Interviewer: The target is a transposase IS200-like domain-containing protein: MSADHIHFFLNLRDHIKLYHWQTHIYARHIATDKMLETFEKSIDSFVEIYIGKYGRPKITGKNAEITLHNLTEPGVIRVINAAIKYLQGPLTKSLKAAADTDLINIRDEMIAELNQLLYLFTLH

The starting nanobody, numbered sequentially along its chain, is: QLQLVESGGGLVQAGGSMRLSCAASGTFDIIVFGWHRQAPGKQRELVAKIFAELPKYDDSVKGRFTISRDNTKNTVYLQMNSLKVEDTAVYYCAAGESYYDVGDYWGQGTQVTVSS

Predicted starting complex, target first:
């Protein structure tokens, strides 16, 4: 259901933004700033195309809440890796291989952006 | 392929603490895990779930229960504090393929009994 994907995107973006403000590692502060700029555009494109194809979801129940958590430096890395797995698994399973090549392309770009962020996290 | 095995249940007095463990075997390195419980005569209900470092709790257990995972052991835990008689149930470890659906895979369950 597209409401689950919307909540996933907002929850991920909000936690990376919170981490961006909380981290004491300047290189990671800059890396997340750059990532958030491009990732926000990728989210917007994905959601707009998804809605155009499959309709506007009503946000209710479990998808109406985001609980913010402080992330440690190892914790944010685990969240980024889990997000990549979500994009590769659950999100992909909701897409049609032939009909949704446009959404799959954007999903690939999102995965690339998250992997690039992990690479930038190895710099100091 | 994914196998979930619970342990740690038993008898405990009200106000006490207990820690449940769920060992996962298979190829899931990062998945959504959760704990459900089923009291006698009631439907199975979600207690807690965890996506990476991001837990979510049912309102009835907030502040008393903590879900966590140990990535090195591929194990999920439920720490239960300030236990109440109404927490008596069979507790099931669960895992899911989606962010919000932790009910695709189930363990056998472990009994937790809270006596007054």
């Amino acid at each position: 259901m597209s409401a689950d994907h919307i909540h996933f995107f907002l929850n991920l973006r909000d936690h990376i933004k919170l981490y961006h403000w909380q981290t004491h590692i300047y290189a990671r502060h800059i890396a997340t700033d750059k990532m958030l700029e491009t990732f926000e555009k990728s989210i917007d494109s994905f959601v707009e195309i998804y809605i155009g194809k499959y309709g506007r979801p009503k946000i209710t129940g479990k998808n109406a809440e985001i609980t913010l958590h402080n992330l440690t430096e190892p914790g944010v890395i685990r969240v980024i890796n889990a997000a990549i797995k979500y994009l590769q698994g659950p999100l992909t399973k909701s897409l049609k291989a032939a009909a949704d090549t446009d959404l799959i392309n954007i999903r690939d770009e999102m995965i690339a952006e998250l992997n690039q962020l992990l690479y930038l996290f190895t710099l100091h | 392929q994914l196998q979930l095995v619970e342990s740690g249940g038993g008898l405990v007095q009200a106000g006490g603490s207990m820690r449940l463990s769920c060992a996962a075997s298979g190829t899931f390195d990062i998945i959504v895990f959760g704990w459900h419980r089923q009291a006698p005569g009631k439907q199975r209900e979600l207690v807690a779930k965890i996506f990476a470092e991001l837990p979510k709790y049912d309102d009835s257990v907030k502040g008393r229960f903590t879900i966590s995972r140990d990535n090195t052991k591929n194990t999920v835990y439920l720490q239960m504090n300030s236990l109440k008689v109404e927490d008596t149930a069979v507790y099931y470890c669960a895992a899911g393929e989606s962010y919000y659906d932790v009910g695709d895979y189930w363990g056998q369950g472990t009994q937790v009994t809270v006596s007054s």

Designer: All structures and binding effects here are computational predictions, not experimental measurements.

Interviewer: What does Ile30Trp in the binder's CDR1 do?

Designer: Predicted affinity is essentially unchanged, so the starting design remains the incumbent, the best so far. Neither isoleucine nor the much larger tryptophan keeps a steady contact with the target, so the extra aromatic surface apparently goes unused.

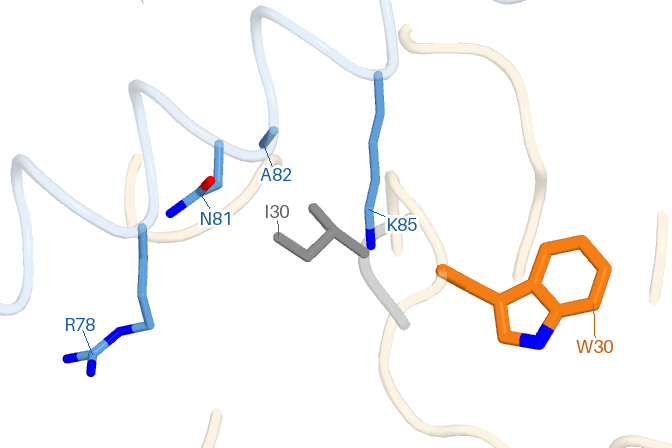
Ile30Trp is shown with the old side chain in gray, the new one in orange, and target residues Arg78, Asn81, Ala82 and Lys85 in blue. Only one of the repeated predictions is pictured each time, with dashes for its possible hydrogen bonds; the description keeps to bonds found in a majority of the models.

Interviewer: How about Tyr100Met in CDR3?

Designer: The modelled interaction gets stronger, and Met100 is carried forward. Tyrosine lies against the target's Asp4, His7 and Lys62 and hydrogen-bonds to His7. Methionine gives up that bond but keeps those neighbours and also reaches target Asn63. Meanwhile, binder Tyr99 gains a hydrogen bond to His7, and binder Ile31 meets target Tyr86. A flexible chain in place of a rigid ring may let the surrounding residues settle more closely.

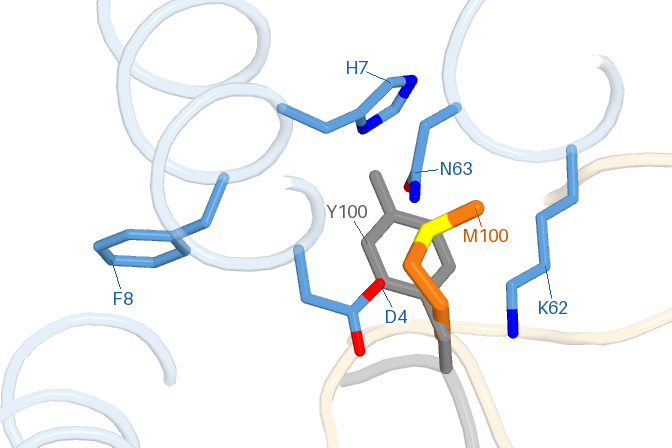
Tyr100Met is shown with target Asp4, His7, Phe8, Lys62 and Asn63.

Interviewer: What happens with Glu53Met and Pro55Asn together in CDR2?

Designer: Predicted affinity falls sharply, and the incumbent stays. Binder Glu53 rests against the target helix at Gly75, Arg78 and Val79, forming a salt bridge with Arg78. Binder Pro55 touches His69 in a target loop and hydrogen-bonds to it through the backbone. The variant cannot be placed reliably, so its contacts are unknown. Losing the charge or proline's rigidity could each be responsible.

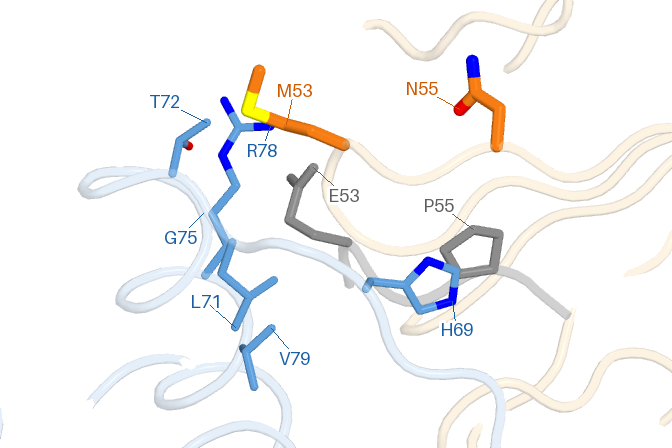
Glu53Met and Pro55Asn appear with target His69, Gly75, Arg78 and Val79.

Interviewer: And Leu54Ile, between those positions?

Designer: The predicted effect is neutral, and leucine is kept. Both isomers contact the target's His15 and Val79, which suggests that this patch accepts either branching pattern. Binder Ala52 picks up a contact with target Arg78, without evident benefit.

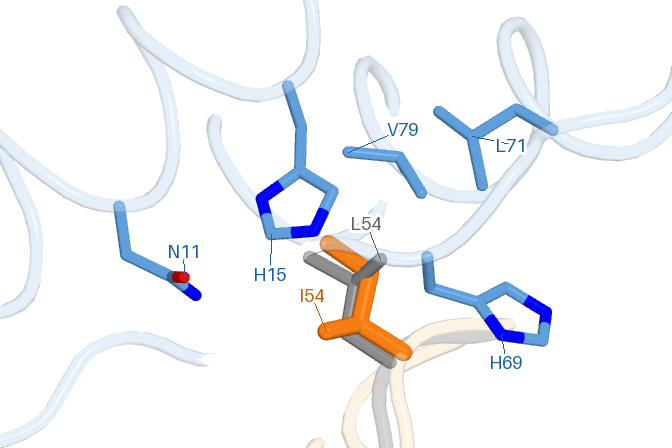
Leu54Ile is drawn with target His15, His69, Leu71 and Val79.

Interviewer: How does Glu53Tyr fare?

Designer: It is far inferior by the score and is dropped. Tyrosine cannot reproduce glutamate's salt bridge with target Arg78, and it brings a bulky ring to a position beside the helix. No dependable binding arrangement emerges, so lost charge and crowding both remain possible explanations.

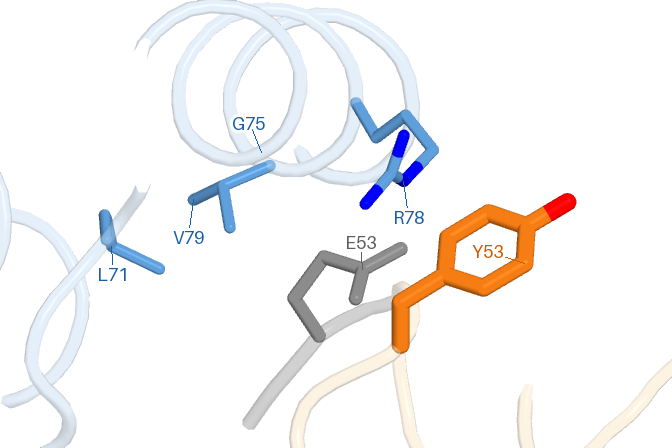
Glu53Tyr is shown with target Leu71, Gly75, Arg78 and Val79.

Interviewer: What about Ala52His with Leu54Ser?

Designer: The modelled interaction gets much weaker, so neither is kept. In the incumbent, both CDR2 residues touch target Val79, and the leucine also meets target His15. The variant's placement is uncertain. Histidine may be too large for alanine's space, while serine removes most of leucine's nonpolar surface, but their effects cannot be separated.

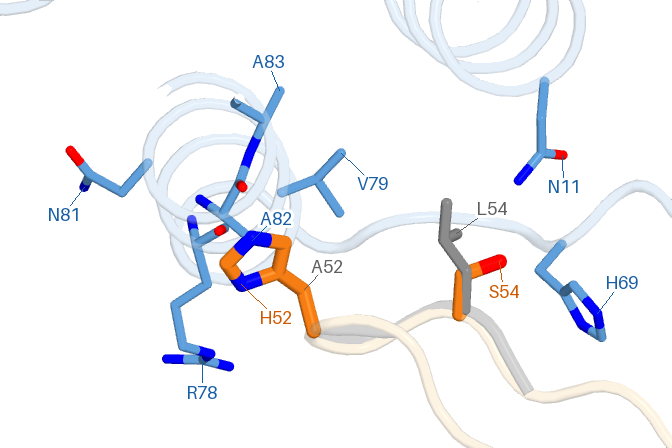
Ala52His and Leu54Ser are overlaid on the earlier pose, with target His69, Arg78, Val79 and Ala82.

Interviewer: Suppose Leu54Ile is paired with Glu97Phe in CDR3?

Designer: The predicted effect is strongly negative, and the incumbent stands. Binder Leu54 contacts target His15 and Val79, while binder Glu97 forms a salt bridge with target Lys93. The variant yields no trustworthy complex. Because Leu54Ile alone is neutral, suspicion falls on Glu97Phe, which replaces the lysine's charged partner with a hydrophobic ring.

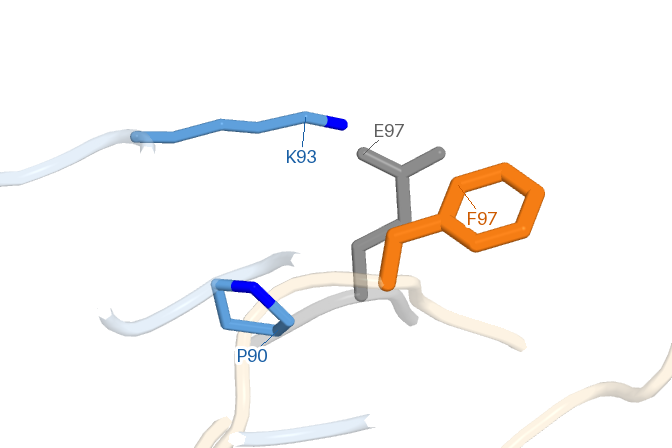
Glu97Phe is overlaid on the earlier pose, with target Pro90 and Lys93.

Interviewer: What does Glu53Asn give?

Designer: A large fall in predicted affinity, so glutamate stays. Asparagine is small and polar but uncharged, and cannot form the salt bridge with target Arg78. Its own contacts are unresolved. Since both a small amide and a large ring do badly here, missing charge looks a likelier cause than bulk.

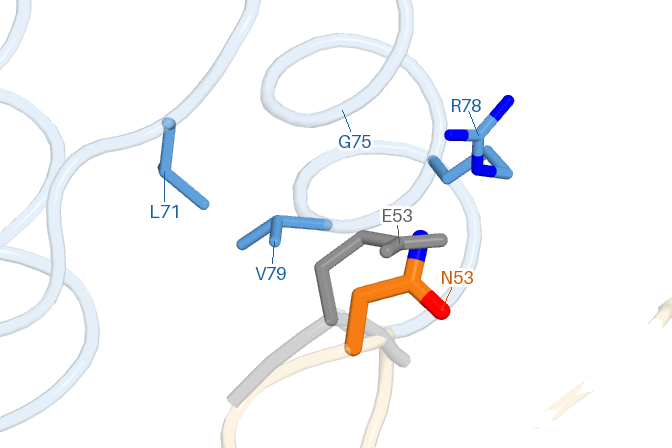
Glu53Asn is superimposed on the earlier pose, with target Leu71, Gly75, Arg78 and Val79.

Interviewer: And Ile31Met in CDR1?

Designer: Predicted affinity rises, and this variant becomes the incumbent. Methionine touches the same target residues as isoleucine: Lys85, Tyr86 and Pro90. Its longer, unbranched chain may follow that helical surface better, though the contacts alone do not explain the gain. Elsewhere, binder Tyr99 now reaches target Asp4, while binder Glu97 loses its salt bridge with target Lys93.

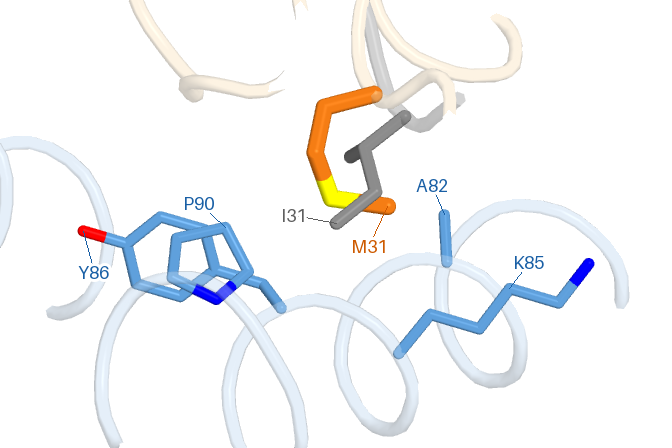
Ile31Met appears with target Ala82, Lys85, Tyr86 and Pro90.

Interviewer: What is the effect of Tyr99Phe in CDR3?

Designer: The modelled interaction gets far weaker, and tyrosine is retained. Binder Tyr99 sits among the target's Asp4, His7, Phe8 and Tyr86, with hydrogen bonds to His7 and Asn11. Phenylalanine lacks only the hydroxyl, yet the nanobody no longer has a well-defined position. That suggests the hydroxyl's hydrogen bonding helps anchor the ring.

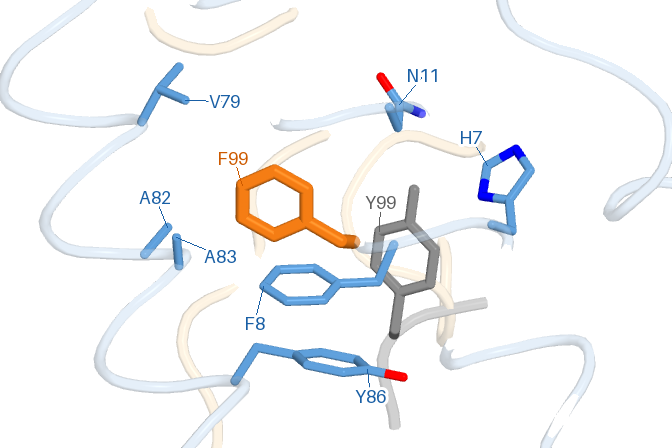
Tyr99Phe is drawn with target His7, Phe8, Asn11 and Tyr86.

Interviewer: And Tyr99Gly?

Designer: It too is far inferior by the score and is discarded. Glycine removes the whole side chain that lies against target Phe8 and Tyr86, hydroxyl included, and may also loosen the loop. The predicted complex is too uncertain to show new contacts.

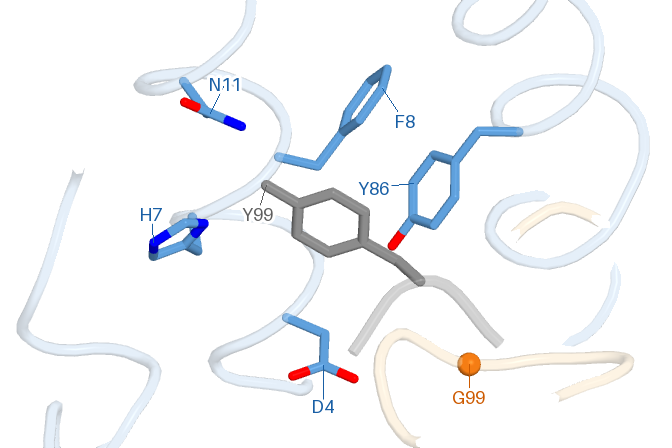
Tyr99Gly is overlaid on the earlier pose, with target Asp4, His7, Phe8, Asn11 and Tyr86.

Interviewer: How does Glu97Asn compare with the incumbent?

Designer: Predicted affinity falls, so Glu97 stays. By now the glutamate only grazes target Pro90 and Lys93, and asparagine just brushes Pro90. Binder Glu53 regains contact with target Val79, but that does not compensate. An acid near Lys93 may offer electrostatic attraction even without a steady salt bridge, which would also fit the variant containing Glu97Phe.

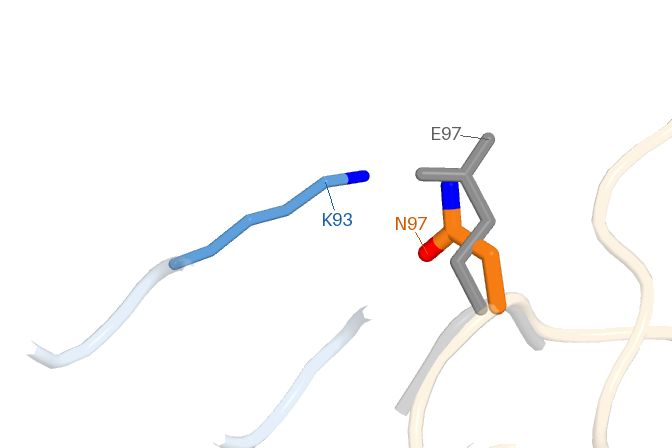
Glu97Asn is shown with target Lys93.

Interviewer: What comes of combining Phe51Ser in CDR2 with Tyr99Phe?

Designer: The predicted effect is strongly negative, and neither is adopted. Binder Phe51 contacts target Phe8 and Ala82, whereas serine finds no lasting partner. The nanobody shifts, and its Phe99 lies among target Phe8, Asn11, Leu12, Ala82, Ala83 and Tyr86, without tyrosine's hydrogen bonds. Some new contacts form elsewhere, but binder Met31, Glu53 and Leu54 lose target Lys85, Gly75 and His15, respectively. The ring at 99 seems to move toward the space Phe51 vacates. Tyr99Phe is already very damaging alone, so serine's share is unclear.

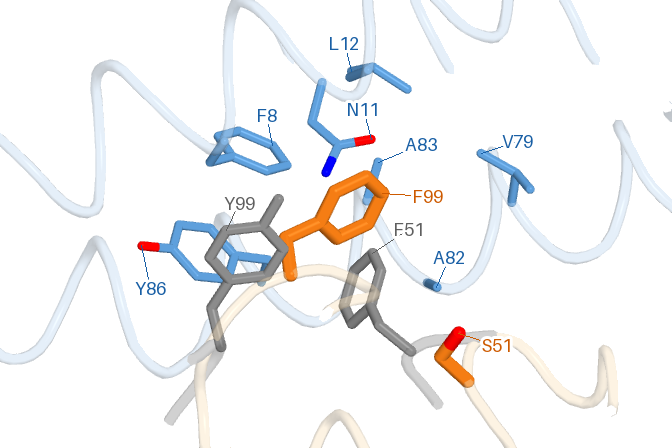
Tyr99Phe and Phe51Ser appear with target Phe8, Asn11, Leu12, Ala82, Ala83 and Tyr86.

Interviewer: What about Phe33Tyr in CDR1 with Glu53Asp?

Designer: That variant is superior by the score, and both mutations are carried forward. Neither ring at binder position 33 engages the target consistently. Aspartate preserves glutamate's contacts with target Gly75 and Arg78, including the salt bridge. A shorter acid might hold that bridge with less loss of freedom, or the tyrosine might act indirectly on loop shape. The contacts do not settle which mutation helps.

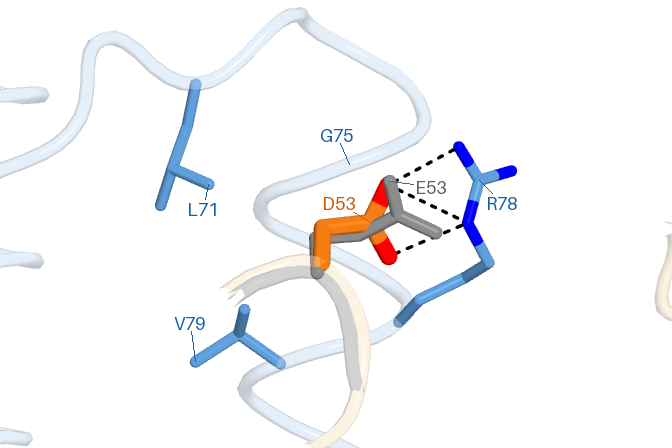
Glu53Asp is drawn with target Leu71, Gly75, Arg78 and Val79.

Interviewer: How do Ala52Phe and Pro55Leu do together?

Designer: Predicted affinity falls steeply, leaving the incumbent in place. Binder Ala52 sits against target Val79, and binder Pro55 holds target His69 through close contact and a backbone hydrogen bond. No reliable arrangement is found for the variant. Phenylalanine could crowd the helix and leucine could relax the loop's shape, but neither mutation is seen alone.

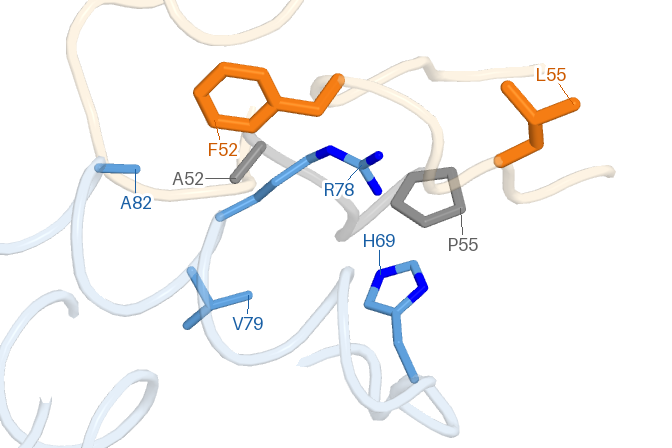
Ala52Phe and Pro55Leu are shown with target His69, Arg78, Val79 and Ala82.

Interviewer: And Leu54Lys?

Designer: The modelled interaction gets much weaker, so leucine remains. In the incumbent it nestles among target His15, His69, Leu71 and Val79. Where lysine would sit is unclear, but burying a charge in this partly hydrophobic patch is probably costly. That fits the tolerance for isoleucine and the poor showing of the pair containing Leu54Ser.

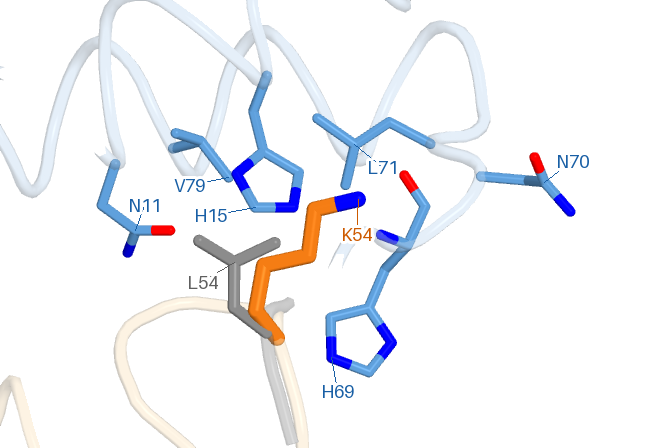
Leu54Lys is superimposed on the earlier pose, with target His15, His69, Leu71 and Val79.

Interviewer: What does Met31Trp do?

Designer: Its predicted effect is large and negative, and methionine is kept. Tryptophan still touches target Lys85 and Pro90 but loses Tyr86. Binder Lys56 gains a hydrogen bond to the backbone of target Lys62, while binder Asp101 comes close to target Asp4, bringing like charges together. The rigid indole may fit poorly and disturb the interface further away.

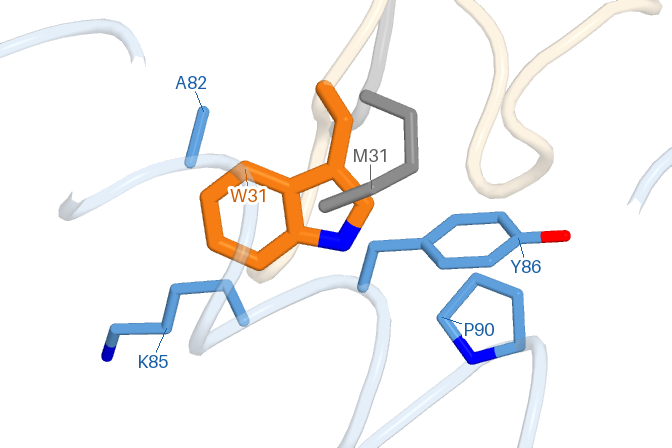
Met31Trp appears with target Ala82, Lys85, Tyr86 and Pro90.

Interviewer: And Phe51His together with Asp53Leu?

Designer: The pair is far inferior by the score and is set aside. Histidine puts a more polar ring where phenylalanine meets target Phe8 and Ala82, and leucine removes the acid that pairs with target Arg78. The new contacts cannot be read with confidence. Lost charge fits the other results at position 53, though histidine may contribute too.

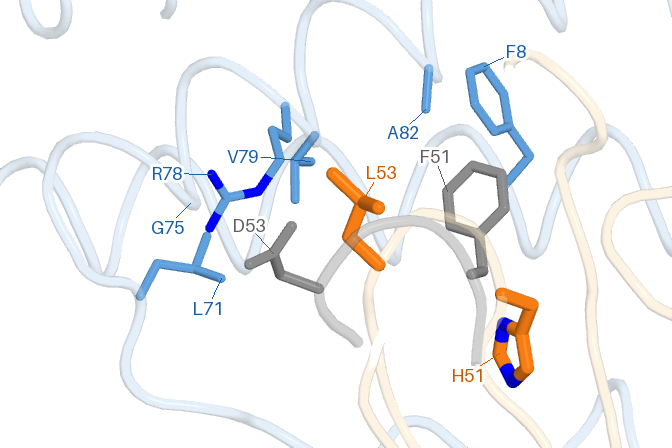
Asp53Leu and Phe51His are overlaid on the earlier pose, with target Phe8, Gly75, Arg78 and Ala82.

Interviewer: Which design is best overall?

Designer: The one carrying Ile31Met, Phe33Tyr, Glu53Asp and Tyr100Met. It is far superior to the start by the score, and its interface is confidently predicted. Its sequence is: QLQLVESGGGLVQAGGSMRLSCAASGTFDIMVYGWHRQAPGKQRELVAKIFADLPKYDDSVKGRFTISRDNTKNTVYLQMNSLKVEDTAVYYCAAGESYMDVGDYWGQGTQVTVSS

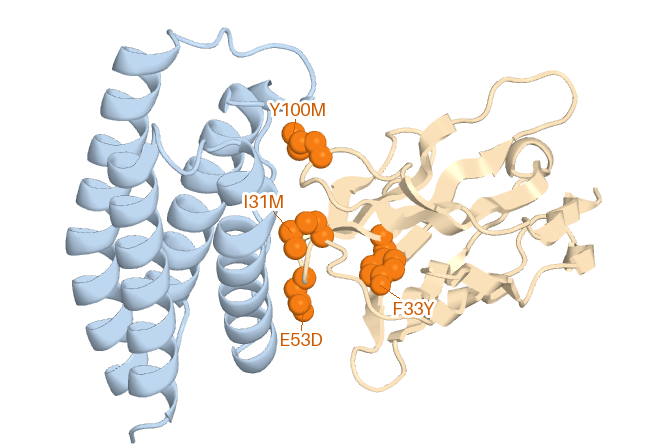
The whole final complex shows the target in pale blue and the binder in pale orange, with side chains that differ from the start as orange spheres.

Interviewer: What does this target want from a binder?

Designer: The predictions favor tyrosine at binder position 99, hydrogen-bonding to target His7 and Asn11, and an acid at 53 facing target Arg78. They favor leucine or isoleucine at 54 against target His15 and Val79, and flexible methionines at 31, by target Tyr86, and at 100, between the target's His7 and Lys62. An acid at 97 near target Lys93 also seems useful.

The binder's Phe51, Ala52 and Pro55 supply nonpolar contacts and look worth keeping, although the evidence comes only from paired mutations. In the final model, binder Lys56 and Asp101 add salt bridges to target Glu65 and Lys62, respectively, but no variant tests them.

The predictions disfavor removing the charge at 53 or 97, losing the hydroxyl at 99, placing lysine at 54, and enlarging 31 to tryptophan.